Fitting a nanobody to a SnoaL-like domain

A protein surface that mixes oily side chains, charged groups and exposed backbone poses a problem of exchange. Covering the oily parts is favorable, but every polar group buried alongside them gives up water and needs a new partner. The site considered here, on a SnoaL-like domain protein from Thermaceae, offers such a mixture across helix, strand and loop.

The target sequence is: MTRARYEAYIRRFNAQDLSVFEEFLWPEVRVLNGTLELLGREAMQAHYARIWRTFRETLEIERWVGDGEGVAVQMRAHFEALRDDPASPFGPVAAGERFEFEGLVLYRVQDGRFTEIRVAYNRFTHTDREGRKRELGIPH

The starting binder is a nanobody of 116 residues: QVQLVESGGGLVQPRGSLRLSCAASGFTSAPYSSSWYRQAPGKEREMVSTIFFIFGRTNYSDSVKGRFTISRDNAKNTVYLHMNSLKPEDTAVYYCNAETAEGNPWGQGTQVTVSS

Predicted structure:
């Protein structure tokens, strides 16, 4: 996995392009994200379809380390609620609320595709419609 | 396909207590949250309590705050509703529901009856 290929993945993710997962994921990819576990490419697609139904999500890569077998990134993710959702994956939200992830993501790679994705949180914060910020704890 | 099975309902005297269980199985993707709803005869189904799994947040309807507690046992894939200080108006069929990436399945319900 080259940096250029990884950056192409991030651009399509940030465009909310669900088809990106067909190109970049093994069919049986395993995703470990705090207490969330996703098994398979279809589960990954369903998860992000659910997230993007309510949120605009934008990933920023602050540091990249990679070789042919793995990628590790220092990542910041921004979520903006586009609508009210009392059952959102992050808890009840009103339009305009924001969430921010800061952490590390480790990818295993085979043949230019991810076989495993592990997310470790450094910080997860919520900003309400009045701009008040609160740390939400770290799901380990 | 997540399947939800409620248990623990029954007949109880006013000011009594019950614990409802919602056992979940068939996970290929963990749920984001689980909720208890209730429906009394002739009334609409209403939310009672929700637990959000990622951050452990909980919500309660005003009518049950301070009397009911929702909790989760991850090892058993089970969500509980501890109901204390029960009142006749708590009489209803109680339903468990989950929010997942692929849908929000419901259990079949368990009857709670508080004698008057």

All structures and binding effects described here are computed rather than measured, however plausible they seem. Residues are numbered sequentially along each chain, without an antibody numbering scheme. Each trial makes one or two substitutions in the template, meaning the best design so far.

In the starting model, all three binding loops meet the target. In CDR1, Tyr32 lies against target His47 and Pro89. In CDR2, Phe52, Ile54 and Phe55 cover largely nonpolar surface, while Arg57 forms a hydrogen bond to the backbone of target Phe90. In CDR3, Glu99 makes a salt bridge with target Arg50, and Ala101 rests on target Ala46 and His47.

Trial 1 combines F52W and F55Y. Binder Phe52 lies on target Ala87, Gly91 and Pro92, and binder Phe55 on target Phe124, Leu136 and Pro139. The variant is predicted to be a better binder than the template. Trp52 stays on Gly91 and Pro92, while Tyr55 sits among target Phe99, Phe124 and Leu136 and hydrogen bonds to the Phe90 backbone. Binder Arg57 moves its hydrogen bond to the Pro92 backbone, binder Ala30 and Ile54 gain packing, and the Glu99 salt bridge disappears. A broader ring and a satisfied hydroxyl could both help, but their shares cannot be separated. Both substitutions enter the template.

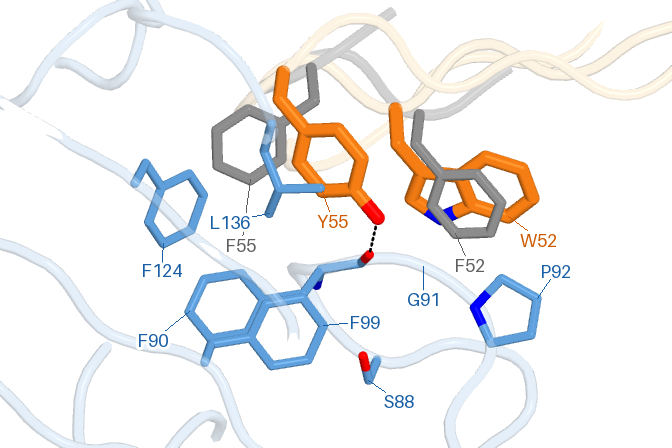
F52W and F55Y near target Phe90, Gly91, Pro92, Phe99 and Phe124, with old side chains in gray, new ones in orange and target residues in blue. Dashes in these pictures mark polar contacts in a single prediction; the text counts only contacts that most of the models share.

Trial 2 pairs Y32L with F53R. Binder Tyr32 hydrogen bonds to target His47 and nestles against it, Arg50 and Pro89, while Phe53 in CDR2 bonds through its backbone to target Thr35. The predicted binding outcome, compared with the template, is a large loss. The variant cannot be placed reliably on the target, so its contacts are unknown. Leucine lacks the ring and hydroxyl of tyrosine, and arginine introduces a charge; either change could be responsible.

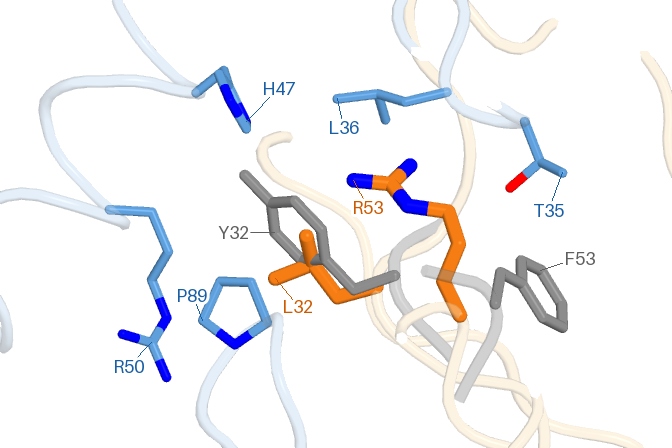
Y32L and F53R, laid onto the template's pose, beside target Thr35, His47, Arg50 and Pro89.

Trial 3 makes A30D together with Y32L, both in CDR1. Binder Ala30 touches target Leu36 and shares a backbone hydrogen bond with Glu37, and Tyr32 again starts against target His47. If tested, this variant is expected to come out far behind the template. Once more, no dependable binding arrangement emerges. Y32L is common to both losses, which casts suspicion on it, but it is never tried alone, and an aspartate close to target Glu37 could add charge repulsion.

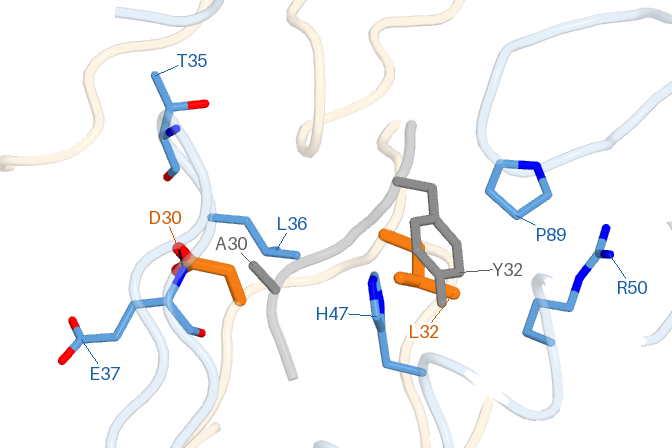
A30D and Y32L with target Leu36, Glu37, His47, Arg50 and Pro89.

Trial 4 introduces I54M in CDR2, where the isoleucine leans on the rings of target Phe90 and Phe124. On this prediction, the substitution would make binding about the same. Methionine keeps both partners and also reaches target Pro139. One hydrophobic side chain apparently stands in for another, and the longer reach brings no clear benefit. The template keeps Ile54.

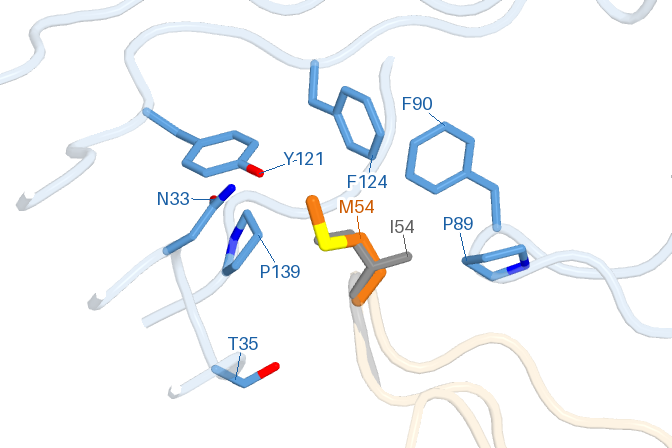
I54M among target Phe90, Tyr121, Phe124 and Pro139.

Trial 5 makes I54T, replacing the same isoleucine beside target Phe90 and Phe124. In terms of predicted binding, this is a step backward from the template. Threonine hydrogen bonds to the backbone of target Pro89 and retains Phe124, but leaves Phe90. Binder Arg57 loses its bond to target Pro92, although the Glu99 salt bridge returns. The new polar contacts probably fail to repay the loss of nonpolar surface against the aromatic rings.

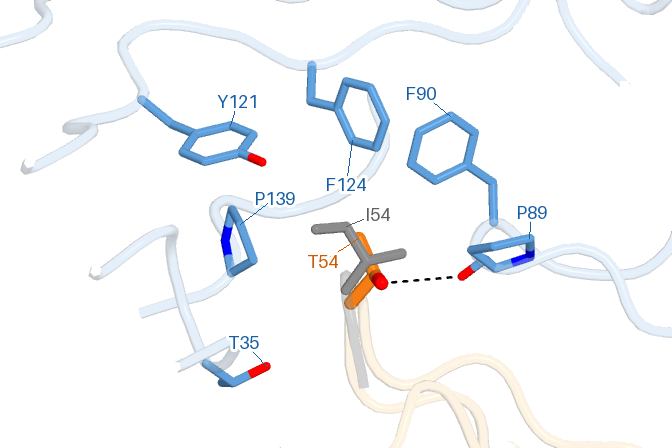
I54T with target Pro89, Phe90 and Phe124.

Trial 6 is F53G, at the binder residue whose backbone bonds to target Thr35. The variant is predicted to be a much poorer binder than the template, and the modelling gives it no trustworthy position on the target. The contacts do not explain this, since glycine can make the same backbone bond. One possibility is that the phenylalanine supports the shape of CDR2, whereas glycine leaves the loop too flexible to present its neighbors well.

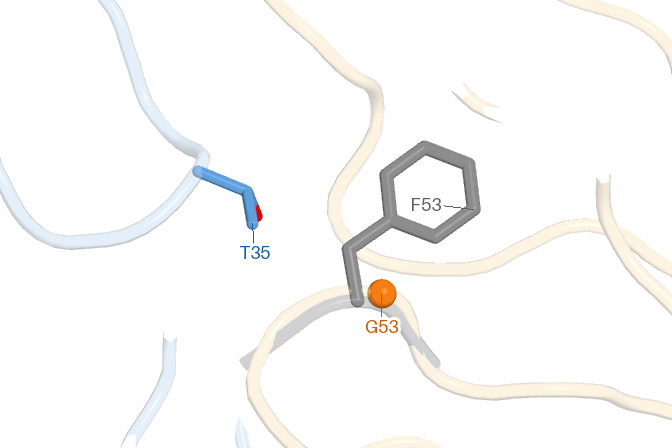
F53G beside target Thr35.

Trial 7 combines Y55F with A101N. Binder Tyr55 bonds to the target Phe90 backbone and contacts Phe99, Phe124 and Leu136, while binder Ala101 rests on target Ala46. Against the template, the computed binding outcome is a loss. Phe55 keeps the nonpolar neighbors and touches Phe90, but the hydrogen bond to that backbone passes to binder Arg57, and binder Ile54 parts from Phe124. Asn101 still meets Ala46. The missing hydroxyl is a reasonable explanation, though a cost from the asparagine cannot be excluded.

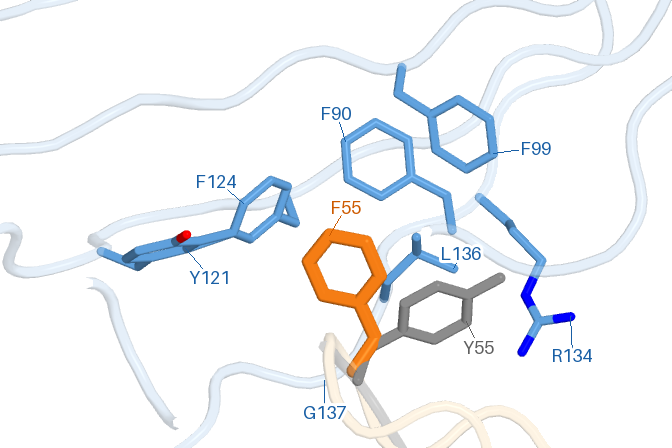
Y55F among target Phe90, Phe99, Phe124 and Leu136.

Trial 8 makes I54V, shortening the side chain that meets target Phe90 and Phe124. If tested, it is expected to come out level with the template. Valine preserves both contacts. Because valine and threonine are nearly the same size and shape, their different outcomes suggest that polarity is what counts against threonine here. Ile54 stays in the template.

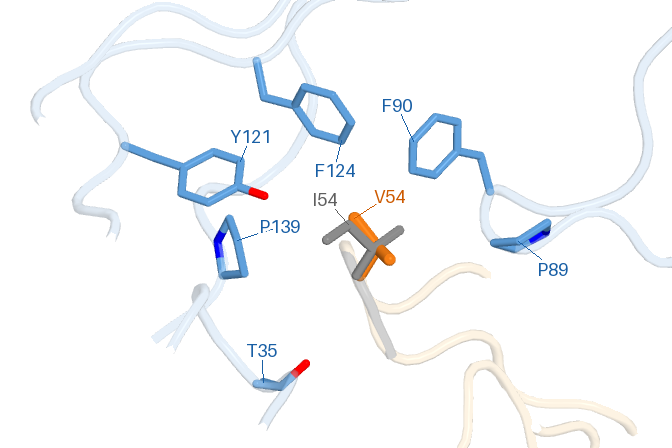
I54V with target Phe90, Phe124 and Pro139.

Trial 9 places E102T in CDR3, where the glutamate lies against Ala46 on a target helix. On this prediction, the substitution would make binding stronger. Threonine only grazes Ala46, so no new contact accounts for the gain. Removing a charge that has no partner at the interface may lower the cost of shedding water, or ease repulsion from nearby target Glu42. Thr102 joins the template.

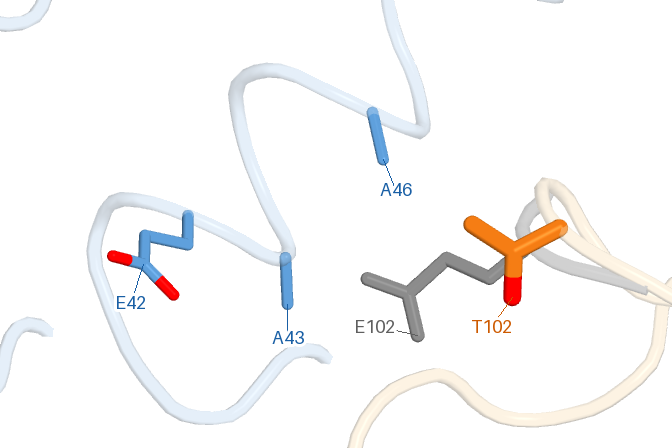
E102T beside target Glu42, Ala43 and Ala46.

Trial 10 is W52L. In the current template, binder Trp52 covers target Gly91 and Pro92 and also hydrogen bonds to the backbone of Ser88. In terms of modelled binding, the substitution is a long step backward. Leucine keeps only Gly91, and nearby, binder Tyr55 loses target Phe99 and binder Arg57 loses its bond to Pro92. A broad, flat ring suits the exposed backbone of a glycine and proline stretch, and it may also hold the rest of CDR2 in register.

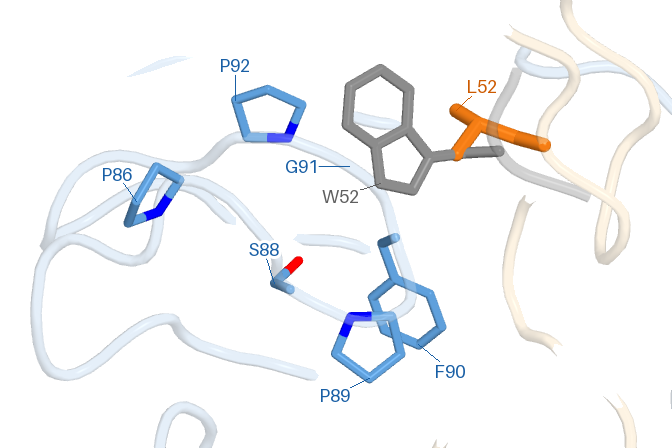
W52L against target Ser88, Gly91 and Pro92.

Trial 11 makes S29T in CDR1, where the serine only brushes target Glu37, Leu38 and Ala43. The variant is predicted to bind on par with the template. Threonine has no persistent contact with the target, although binder Ile54 picks up target Pro89. Position 29 seems too peripheral for an added methyl group to matter, and the serine is retained.

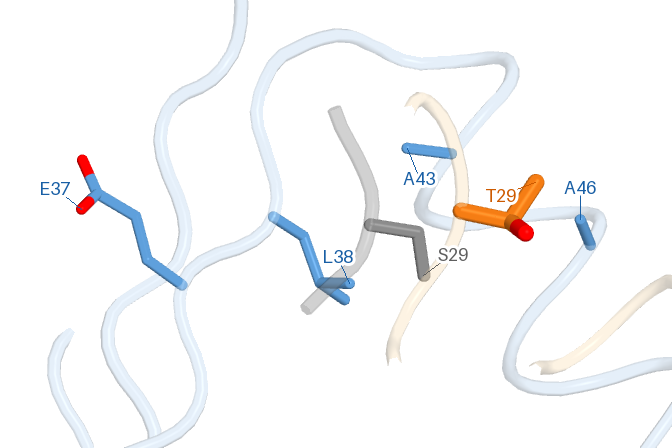
S29T near target Glu37, Leu38, Ala43 and Ala46.

Trial 12 combines S29E and I54F. Binder Ser29 makes the same glancing contacts, and Ile54 in this template meets target Phe90, Phe124 and Pro139. The predicted binding outcome is a wash. Glu29 stays at the margin, while Phe54 keeps Phe90 and trades its other partners for target Leu36. Binder Arg57 also gains contact with target Gly91. This fits a tolerant position 29 and a position 54 that accepts varied hydrophobic shapes, though opposing effects could cancel. Neither substitution is kept.

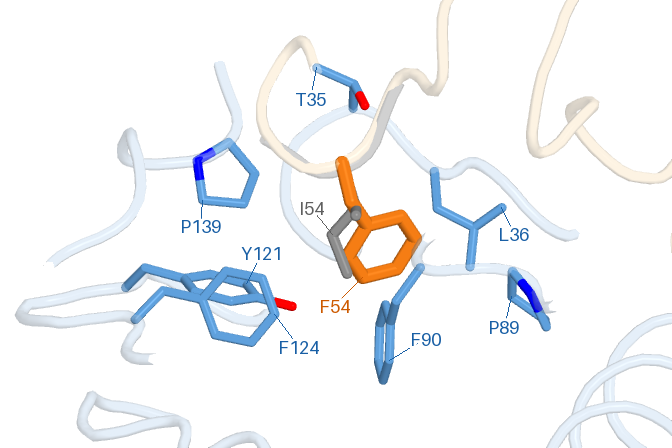
I54F with target Leu36, Phe90, Phe124 and Pro139.

Trial 13 introduces F53K, where the binder's phenylalanine meets target Thr35 through a backbone hydrogen bond. If tested, the variant is expected to come out behind the template. Lysine lies against Thr35 and bonds to its backbone, yet binder Ala30, Tyr55 and Arg57 lose their respective contacts with target Leu36, Phe99 and Pro92. The Glu99 salt bridge reappears, again without a net benefit. A long side chain may preserve the loop's shape better than glycine does, but less well than the aromatic ring.

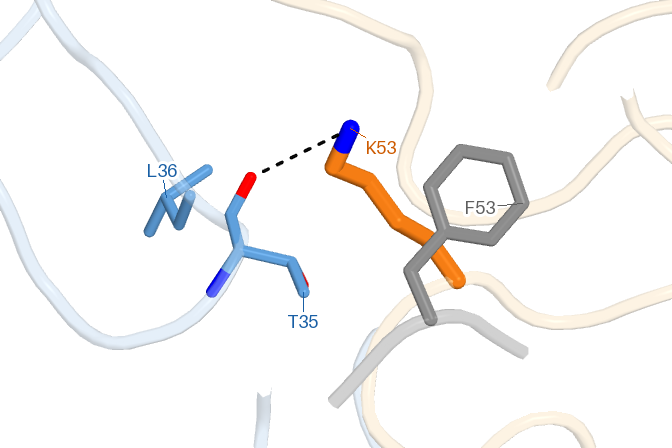
F53K beside target Thr35 and Leu36.

Trial 14 pairs W52Y with I54V. Binder Trp52 engages target Ser88, Gly91 and Pro92, and binder Ile54 touches target Phe90, Phe124 and Pro139. On this prediction, the pair would make binding weaker. Tyr52 still covers Gly91 and Pro92 but lacks the Ser88 bond, and Val54 falls short of Pro139. As with W52L, binder Tyr55 loses Phe99 and binder Arg57 its Pro92 bond. Since I54V alone is neutral on an earlier template, W52Y is the likelier cause, suggesting that a smaller ring does only part of tryptophan's job.

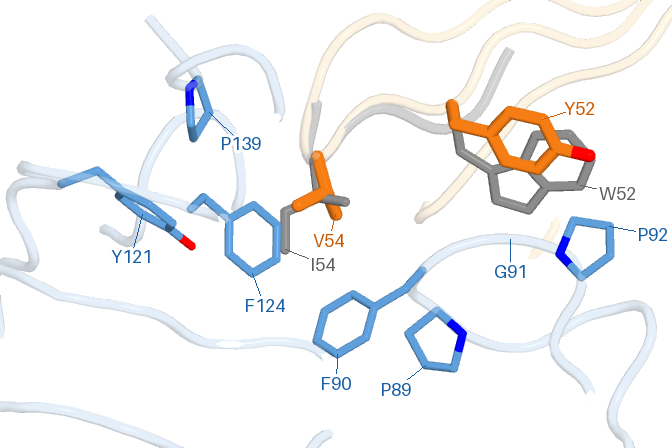
W52Y and I54V with target Phe90, Gly91, Pro92, Phe124 and Pro139.

Trial 15 makes A30S, where the binder's alanine touches target Leu36 and pairs its backbone with that of Glu37. In terms of predicted binding, this is an improvement over the template. Serine keeps the backbone pairing, lies against Glu37 and adds hydrogen bonds to the backbone of target Thr35 and Glu37. Binder Phe53 now settles against Thr35 as well. A small hydroxyl group probably satisfies exposed polar atoms along the strand without crowding it. Ser30 is carried forward.

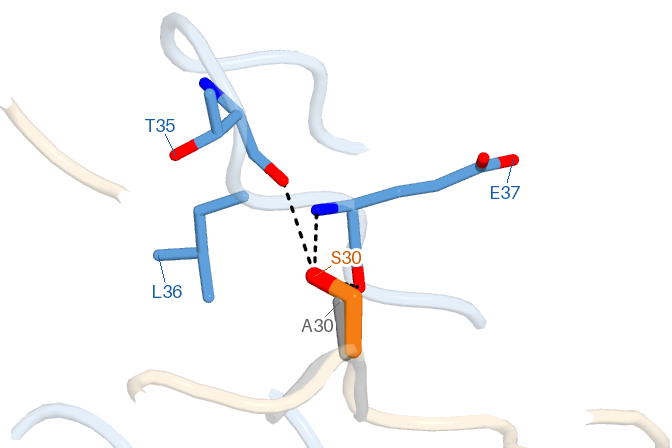
A30S alongside target Thr35, Leu36 and Glu37.

The best design overall carries A30S, F52W, F55Y and E102T. Its interface is modelled with confidence, and it is predicted to bind far better than the starting nanobody.

Its sequence is: QVQLVESGGGLVQPRGSLRLSCAASGFTSSPYSSSWYRQAPGKEREMVSTIWFIYGRTNYSDSVKGRFTISRDNAKNTVYLHMNSLKPEDTAVYYCNAETATGNPWGQGTQVTVSS

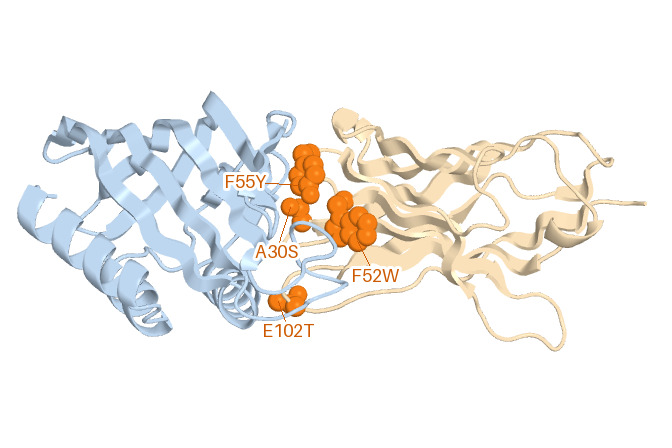
The whole final complex, with the target in pale blue, the binder in pale orange and side chains that differ from the start as orange spheres.

For this target, the predictions favor side chains that cover nonpolar surface while hydrogen bonding to exposed backbone. CDR2 carries much of the interface, with tryptophan at 52 over the target loop from Ser88 to Pro92, and tyrosine at 55 reaching the Phe90 backbone from among hydrophobic neighbors. Phenylalanine is preferred at 53, while 54 accepts several nonpolar side chains. In CDR1, serine at 30 suits the target strand, and tyrosine at 32 appears worth keeping against target His47, whereas position 29 is permissive. In CDR3, threonine is favored over glutamate at 102. The predictions argue against a smaller residue at 52, glycine or lysine at 53, and polar threonine at 54, even when the change brings a new hydrogen bond or restores a salt bridge.